User: What chemical problem does this site on ribosome-binding factor A from Synergistota pose for an antibody Fv?

Target: MATYRIDRINKEFLRLISEMLQTRIKRAEAAEAVLTRVSVSRDLSYAKVFYTLIDQDGREKVQAVLDSAAGPLRSMLGKEMHLRTIPELHFCYDDSENKARAMDELLDRVAELDARQKAERDARQ

Starting Fv: VH: EVQLVESGGGLVQPGGSLRLSCATSGYTFSTYIFHWVRQAPGKGLEWVASIFAINGKANYNQRFKGRFTISLDKSKRTAYLQMNSLRAEDTAVYYCASDNYDDDAYWGQGTLVTVSS VL: DIQMTQSPSSLSASVGDRVTITCRASQSLYLAGKNELHWYQQKPGKAPKVLISYASRLQSGVPSRFSGSGSGTDFTLTISSLQPEDFATYYCQHDFLLLLTFGQGTKVEIK

This is the structural model for those sequences.
Amino acid sequence: MATYRIDRINKEFLRLISEMLQTRIKRAEAAEAVLTRVSVSRDLSYAKVFYTLIDQDGREKVQAVLDSAAGPLRSMLGKEMHLRTIPELHFCYDDSENKARAMDELLDRVAELDARQKAERDARQ
Amino acid sequence: EVQLVESGGGLVQPGGSLRLSCATSGYTFSTYIFHWVRQAPGKGLEWVASIFAINGKANYNQRFKGRFTISLDKSKRTAYLQMNSLRAEDTAVYYCASDNYDDDAYWGQGTLVTVSS
Amino acid sequence: DIQMTQSPSSLSASVGDRVTITCRASQSLYLAGKNELHWYQQKPGKAPKVLISYASRLQSGVPSRFSGSGSGTDFTLTISSLQPEDFATYYCQHDFLLLLTFGQGTKVEIK
Repeated sequence: MATYRIDRINKEFLRLISEMLQTRIKRAEAAEAVLTRVSVSRDLSYAKVFYTLIDQDGREKVQAVLDSAAGPLRSMLGKEMHLRTIPELHFCYDDSENKARAMDELLDRVAELDARQKAERDARQ
Repeated sequence: EVQLVESGGGLVQPGGSLRLSCATSGYTFSTYIFHWVRQAPGKGLEWVASIFAINGKANYNQRFKGRFTISLDKSKRTAYLQMNSLRAEDTAVYYCASDNYDDDAYWGQGTLVTVSS
Repeated sequence: DIQMTQSPSSLSASVGDRVTITCRASQSLYLAGKNELHWYQQKPGKAPKVLISYASRLQSGVPSRFSGSGSGTDFTLTISSLQPEDFATYYCQHDFLLLLTFGQGTKVEIK
């Protein structure tokens, strides 16, 4: 029961914060952030809001804009969701796509090496 | 060069409807925020609505209680204000304005709407 | 809802005078390193023209006798030496969280 409630809050925060960043924060940096997930603490004291960037340049500027917008966004969430406690928002860069891309590139290199080694073995025969 | 030209104003009876247009040129339409601002005779400026060209989402002055709707037609590079259930107090010059994040704001010359029997 | 109070509502001044107009917001307009407060000039029968953006950034083509200052809730537009073309109505405007409100305006008249 509590798990389903938190999952629902996570989904609603993701939706609302994404919309608010694009419609209420007049900064290009806020529009560049792509939210990937929200993780709200069990007691609703804080929420981690994960984001990524299509363009890696300017991450520090995007982070600074998001940090400064956290208070206004929290206030708007309180009005929209009617929660007794509105979590503090903490924006975290999500580098899992970069790590996945690096792993894919590594796996591609291993596959190329395996194919080359197989071809060399087949040619000796 | 950015240009905004309003049109569609005129005389309309109370309870009637009118659609204003704001034709735009001189920039990439999708990166802009468009606004309607009105000014009653002898009065100050009053914000009506805004719309984001990138996603079509809109913000409204609550005073108009859904009587007014802002919209876009990207293919015509035009913003619109649909005004319904018009009242005498809606008589004003209606300005179209636009900005993007850090650029200068641009304003049209306005179009007069008169609501009178 | 953010209330905007502009003072004075009107003033009379002579060419060469220093003019100061204030704008007070009911809550802070500071967001992400900038104050979301802007100053406009409007002459009769004309569209408003932006003078100052983000409290202090002078718009291109605006004379340097215009300046803006302030932060948070209190903002000031200053005209250091009034010129004949400066007799107009001035508005402050915020777009905090992209909800826009104009001040009541200040009419600057020839004495």

Advisor: It mixes positive charge with nonpolar surface. The target's R24, K26 and R27 lie in and around a loop, beside a patch formed by I25, A69 and P72, and a binder has to accommodate both. Numbering is sequential along each chain, not by an antibody scheme. All structures and outcomes here are model predictions, untested by experiment.

User: Taking the starting Fv as the reference, what is the predicted net effect of heavy-chain Y to Q at position 101 with light-chain L to F at position 31?

Advisor: A net gain in predicted binding, so this mutant becomes the reference. Light-chain F31 keeps leucine's contacts with the target's I25, A69 and P72 and also lies against R27 and S68, though the backbone hydrogen bond to R27 goes. Heavy-chain Q101 touches only R27, where tyrosine spanned K26 to A28. The broad ring at light-chain 31 plausibly helps, but the substitutions arrive together.

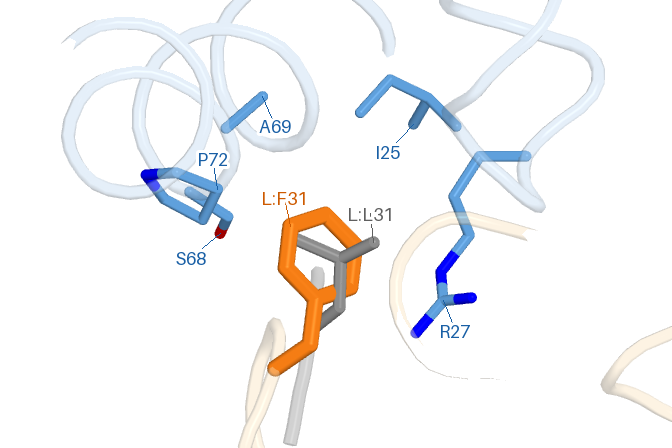
Light-chain L to F at position 31 beside target I25, R27, S68, A69 and P72, with the old side chain gray, the new one orange and the target blue. Throughout, dashed lines are the polar contacts of just the one model drawn; a bond that most other predictions lack is treated as absent in the text.

User: I'm worried heavy-chain K to H at position 57 might wreck predicted binding. Should I be?

Advisor: Yes, it is predicted to worsen greatly. The lysine rests against the target's T23, whereas the mutant cannot be placed reliably. A short, rigid ring may not replace a flexible chain here, though that contact hardly explains so large a loss.

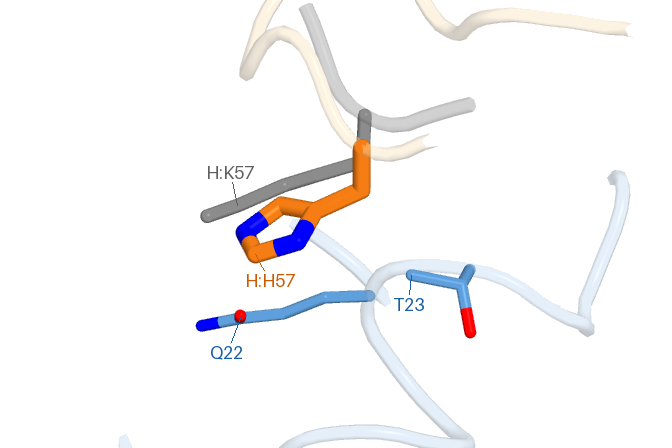
Heavy-chain K to H at position 57, near target Q22 and T23.

User: Is light-chain W in place of F at position 31 predicted to bind worse than the reference?

Advisor: Yes, far worse. Phenylalanine fits among the target's I25, R27, S68, A69 and P72, but tryptophan leaves the binding geometry uncertain. Its double ring is probably too large for that space.

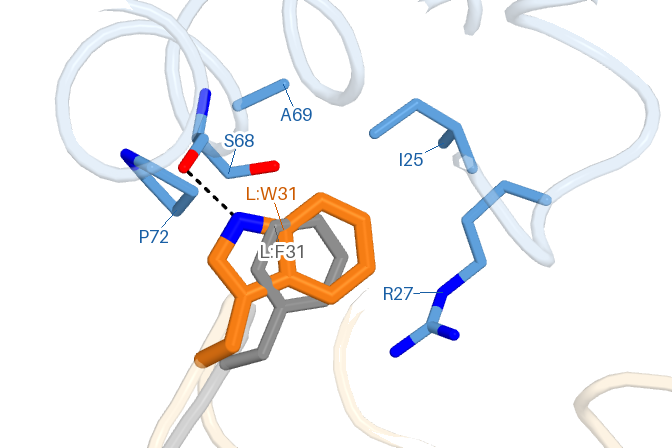
Light-chain F to W at position 31, near target I25, R27, A69 and P72.

User: Judge light-chain F to I at position 31 with A to G at position 32: does predicted binding drop?

Advisor: Yes, it drops. Isoleucine retains the target's A69 and P72 but loses I25, R27 and S68. Glycine's backbone hydrogen-bonds to R27 and S68, which alanine only grazed. Lost nonpolar coverage may outweigh those bonds, although neither substitution is isolated.

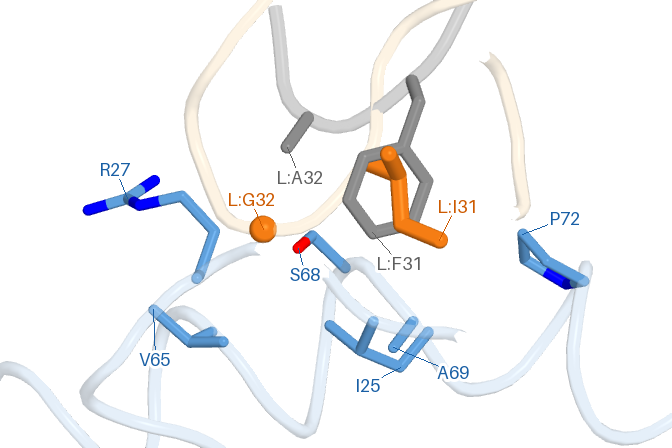
Light-chain F to I at position 31 and A to G at position 32, near target I25, R27, S68 and P72.

User: Assess light-chain Y to F at position 54 with L to G at position 97: is a gain or loss of affinity expected?

Advisor: A large loss is expected, with no dependable placement of the mutant. Phenylalanine lacks the hydroxyl available for tyrosine's hydrogen bond to the target's K26. Glycine removes the side chain covering P72 and M76, and may loosen a backbone that bonds to R24. Either could be responsible.

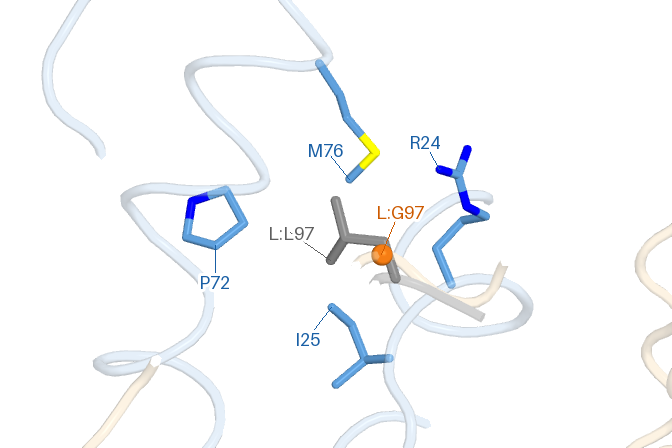
Light-chain L to G at position 97, laid onto the earlier pose, near target R24, P72 and M76.

User: Is heavy-chain I to R at position 54 a predicted upgrade or downgrade?

Advisor: A predicted upgrade, and the new reference. Isoleucine merely brushes the target's A31, while arginine lies against it and hydrogen-bonds to the backbone of I25. A long hydrogen-bond donor can apparently reach the loop's backbone, even on a positively charged site.

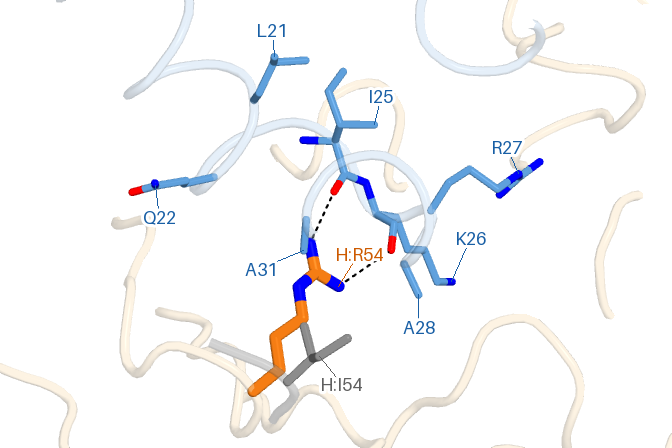
Heavy-chain I to R at position 54, near target I25, K26 and A31.

User: What is the computed net effect of heavy-chain N to K at position 55 with Q to I at position 101?

Advisor: A net loss in computed binding. Lysine gives up asparagine's hydrogen bond to the backbone of the target's Q22 and only skims the surface. Isoleucine touches K26 where glutamine touched R27, and heavy-chain F52 loses K26. The missing hydrogen bond may matter, but the effects are entangled.

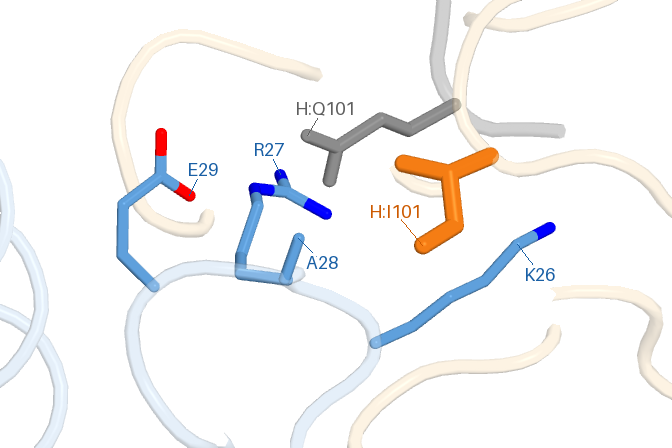
Heavy-chain Q to I at position 101, near target K26, R27 and A28.

User: Should I worry that heavy-chain R to L at position 54 with light-chain E to Y at position 36 might wreck predicted binding?

Advisor: Yes, it is predicted to worsen. Leucine makes no lasting contact, forfeiting arginine's hold on the target's I25 and A31, and heavy-chain N55 loses its bond to Q22. Tyrosine lies against K26 and bonds to its backbone, where glutamate hardly reached, but it removes a negative charge near a basic loop. Both substitutions may contribute.

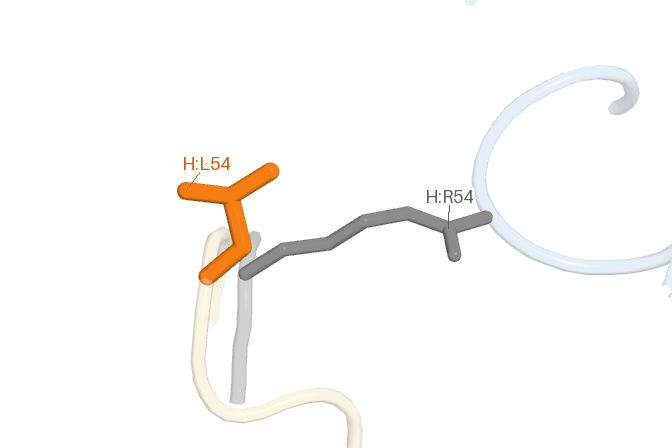
Heavy-chain R to L at position 54, with the old binder laid onto the new pose and no target residue close enough to draw.

User: Is heavy-chain R to A at position 54 with N to R at position 59 modelled as binding worse than the reference?

Advisor: Yes, much worse. Alanine falls short of the target's I25 and A31. Arginine at 59 touches T23 and R24, but loses asparagine's hydrogen bond to the T23 backbone and puts positive charge beside R24. Repulsion probably compounds the lost bonds.

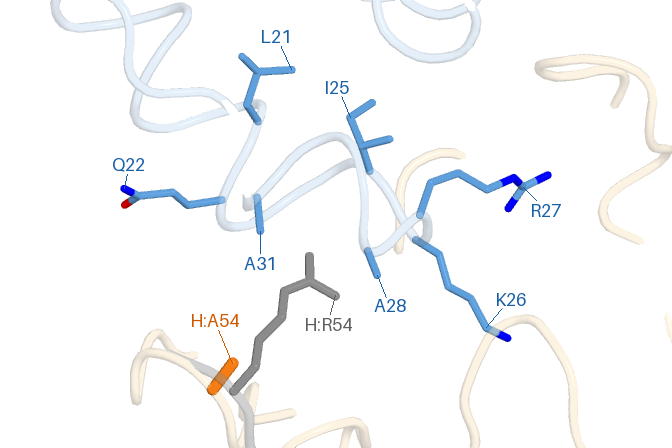
Heavy-chain R to A at position 54, near target I25, K26 and A31.

User: Judge light-chain L to N at position 98 with L to I at position 99: does predicted binding drop?

Advisor: No, it climbs, and this mutant becomes the reference. Asparagine keeps leucine's contacts with the target's R24 and K26 and adds a hydrogen bond to the T23 backbone. Isoleucine touches R24, as leucine did. The new bond is a plausible cause, though not isolated, and heavy-chain N59 and light-chain Y54 lose their bonds to T23 and K26, respectively.

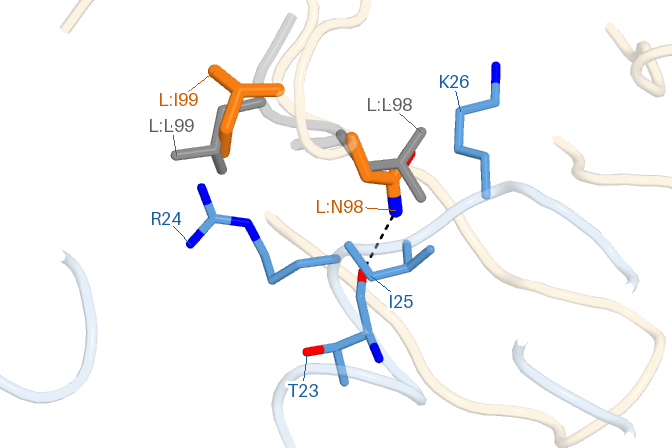
Light-chain L to N at position 98 and L to I at position 99, near target T23, R24 and K26.

User: Assess heavy-chain F to I at position 52: is it expected to gain or lose affinity?

Advisor: Likely neither; predicted affinity holds and the reference stays. Isoleucine keeps phenylalanine's contact with the target's T23 but not K26. Heavy-chain R54 loses its bonds to the target backbone, while heavy-chain K57 gains a salt bridge to E19 and N59 regains T23. These shifts seem to cancel.

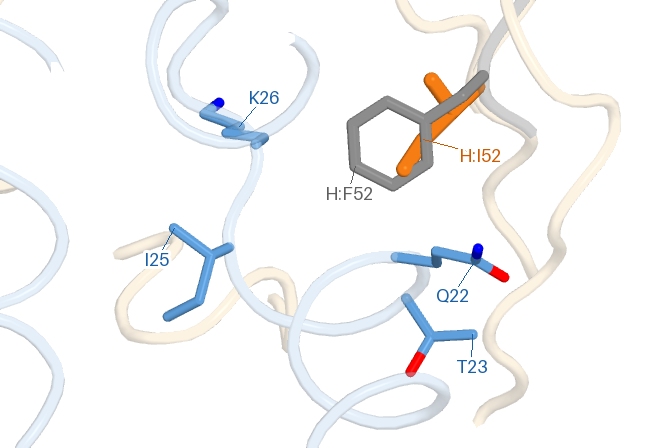
Heavy-chain F to I at position 52, near target T23 and K26.

User: Is light-chain F to Y at position 31 with N to I at position 98 a predicted upgrade or downgrade?

Advisor: A large predicted downgrade. Tyrosine keeps only the target's S68, losing I25, R27 and A69, perhaps because its hydroxyl fits poorly. Isoleucine bonds backbone to backbone with R24 but loses asparagine's T23 bond and K26 contact. Heavy-chain R54 also lets go, so the blame is hard to assign.

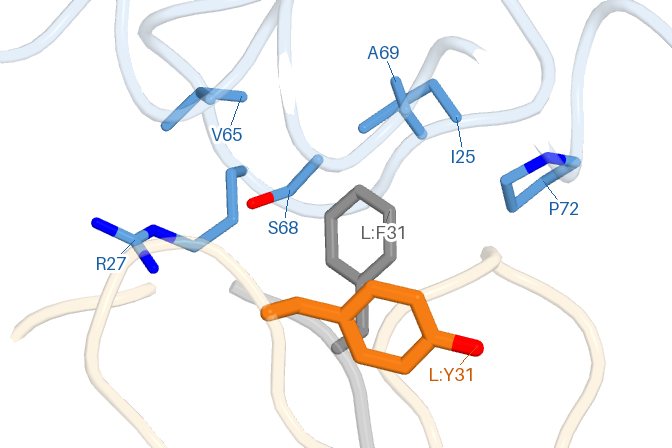
Light-chain F to Y at position 31, near target I25, R27, S68 and A69.

User: What is the predicted net effect of light-chain F to L at position 31 alone?

Advisor: A net loss in predicted binding. Leucine holds the target's A69 but loses I25, R27 and S68, and new contacts from light-chain A32 do not compensate. This isolates the position and suggests that phenylalanine's flat ring fills the space better.

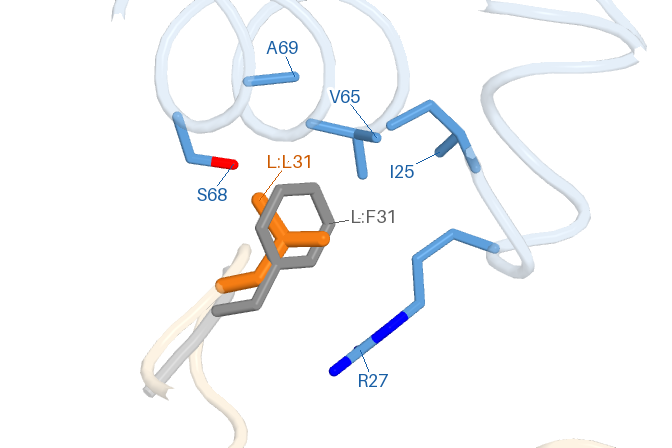
Light-chain F to L at position 31, near target I25, R27, S68 and A69.

User: Might heavy-chain F to E at position 52 with light-chain N to Y at position 98 wreck predicted binding?

Advisor: Yes, it is predicted to worsen sharply, and no trustworthy arrangement emerges. Glutamate puts charge where phenylalanine covered the target's T23 and K26, and tyrosine adds bulk where asparagine bonded to the T23 backbone. Either could disrupt the fit.

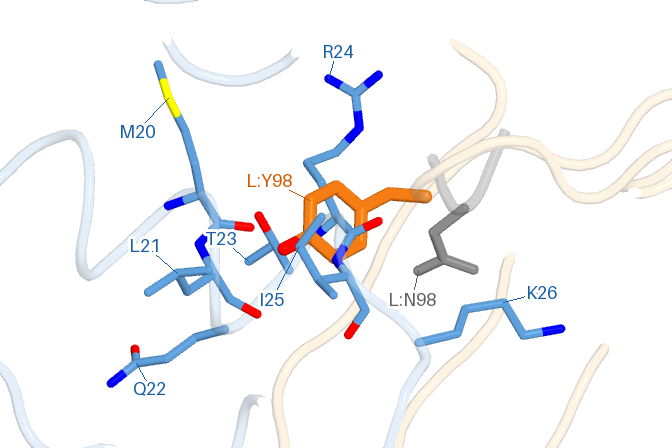
Light-chain N to Y at position 98, laid onto the earlier pose, near target T23, R24 and K26.

User: Which design is best overall, and what does this target want?

Advisor: The best carries heavy-chain R54 and Q101 with light-chain F31, N98 and I99. It is predicted to bind far better than the starting Fv, with a confidently modelled interface.

Final Fv: VH: EVQLVESGGGLVQPGGSLRLSCATSGYTFSTYIFHWVRQAPGKGLEWVASIFARNGKANYNQRFKGRFTISLDKSKRTAYLQMNSLRAEDTAVYYCASDNQDDDAYWGQGTLVTVSS VL: DIQMTQSPSSLSASVGDRVTITCRASQSLYFAGKNELHWYQQKPGKAPKVLISYASRLQSGVPSRFSGSGSGTDFTLTISSLQPEDFATYYCQHDFLNILTFGQGTKVEIK

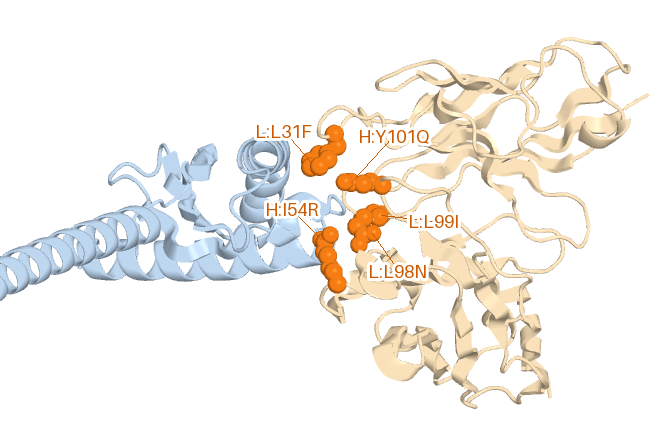
The final complex, with the target pale blue, the binder pale orange and side chains that differ from the start as orange spheres.

The predictions favor phenylalanine at light-chain 31, against the target's I25, R27, S68 and A69, and arginine at heavy-chain 54, reaching the loop's backbone. With less direct evidence, they favor small amides at heavy-chain 55 and light-chain 98, bonding to the backbones of Q22 and T23. Heavy-chain 57 prefers lysine to histidine, and heavy-chain 52 accepts nonpolar phenylalanine or isoleucine.

Acidic residues meet the target's charges: heavy-chain D99 and light-chain D95 pair with K26, and light-chain E36 with R27. The predictions argue against larger rings or aliphatic side chains at light-chain 31 and against shortening heavy-chain 54. More tentatively, they discourage removing the side chain of light-chain L97 or placing positive charge beside the target's R24.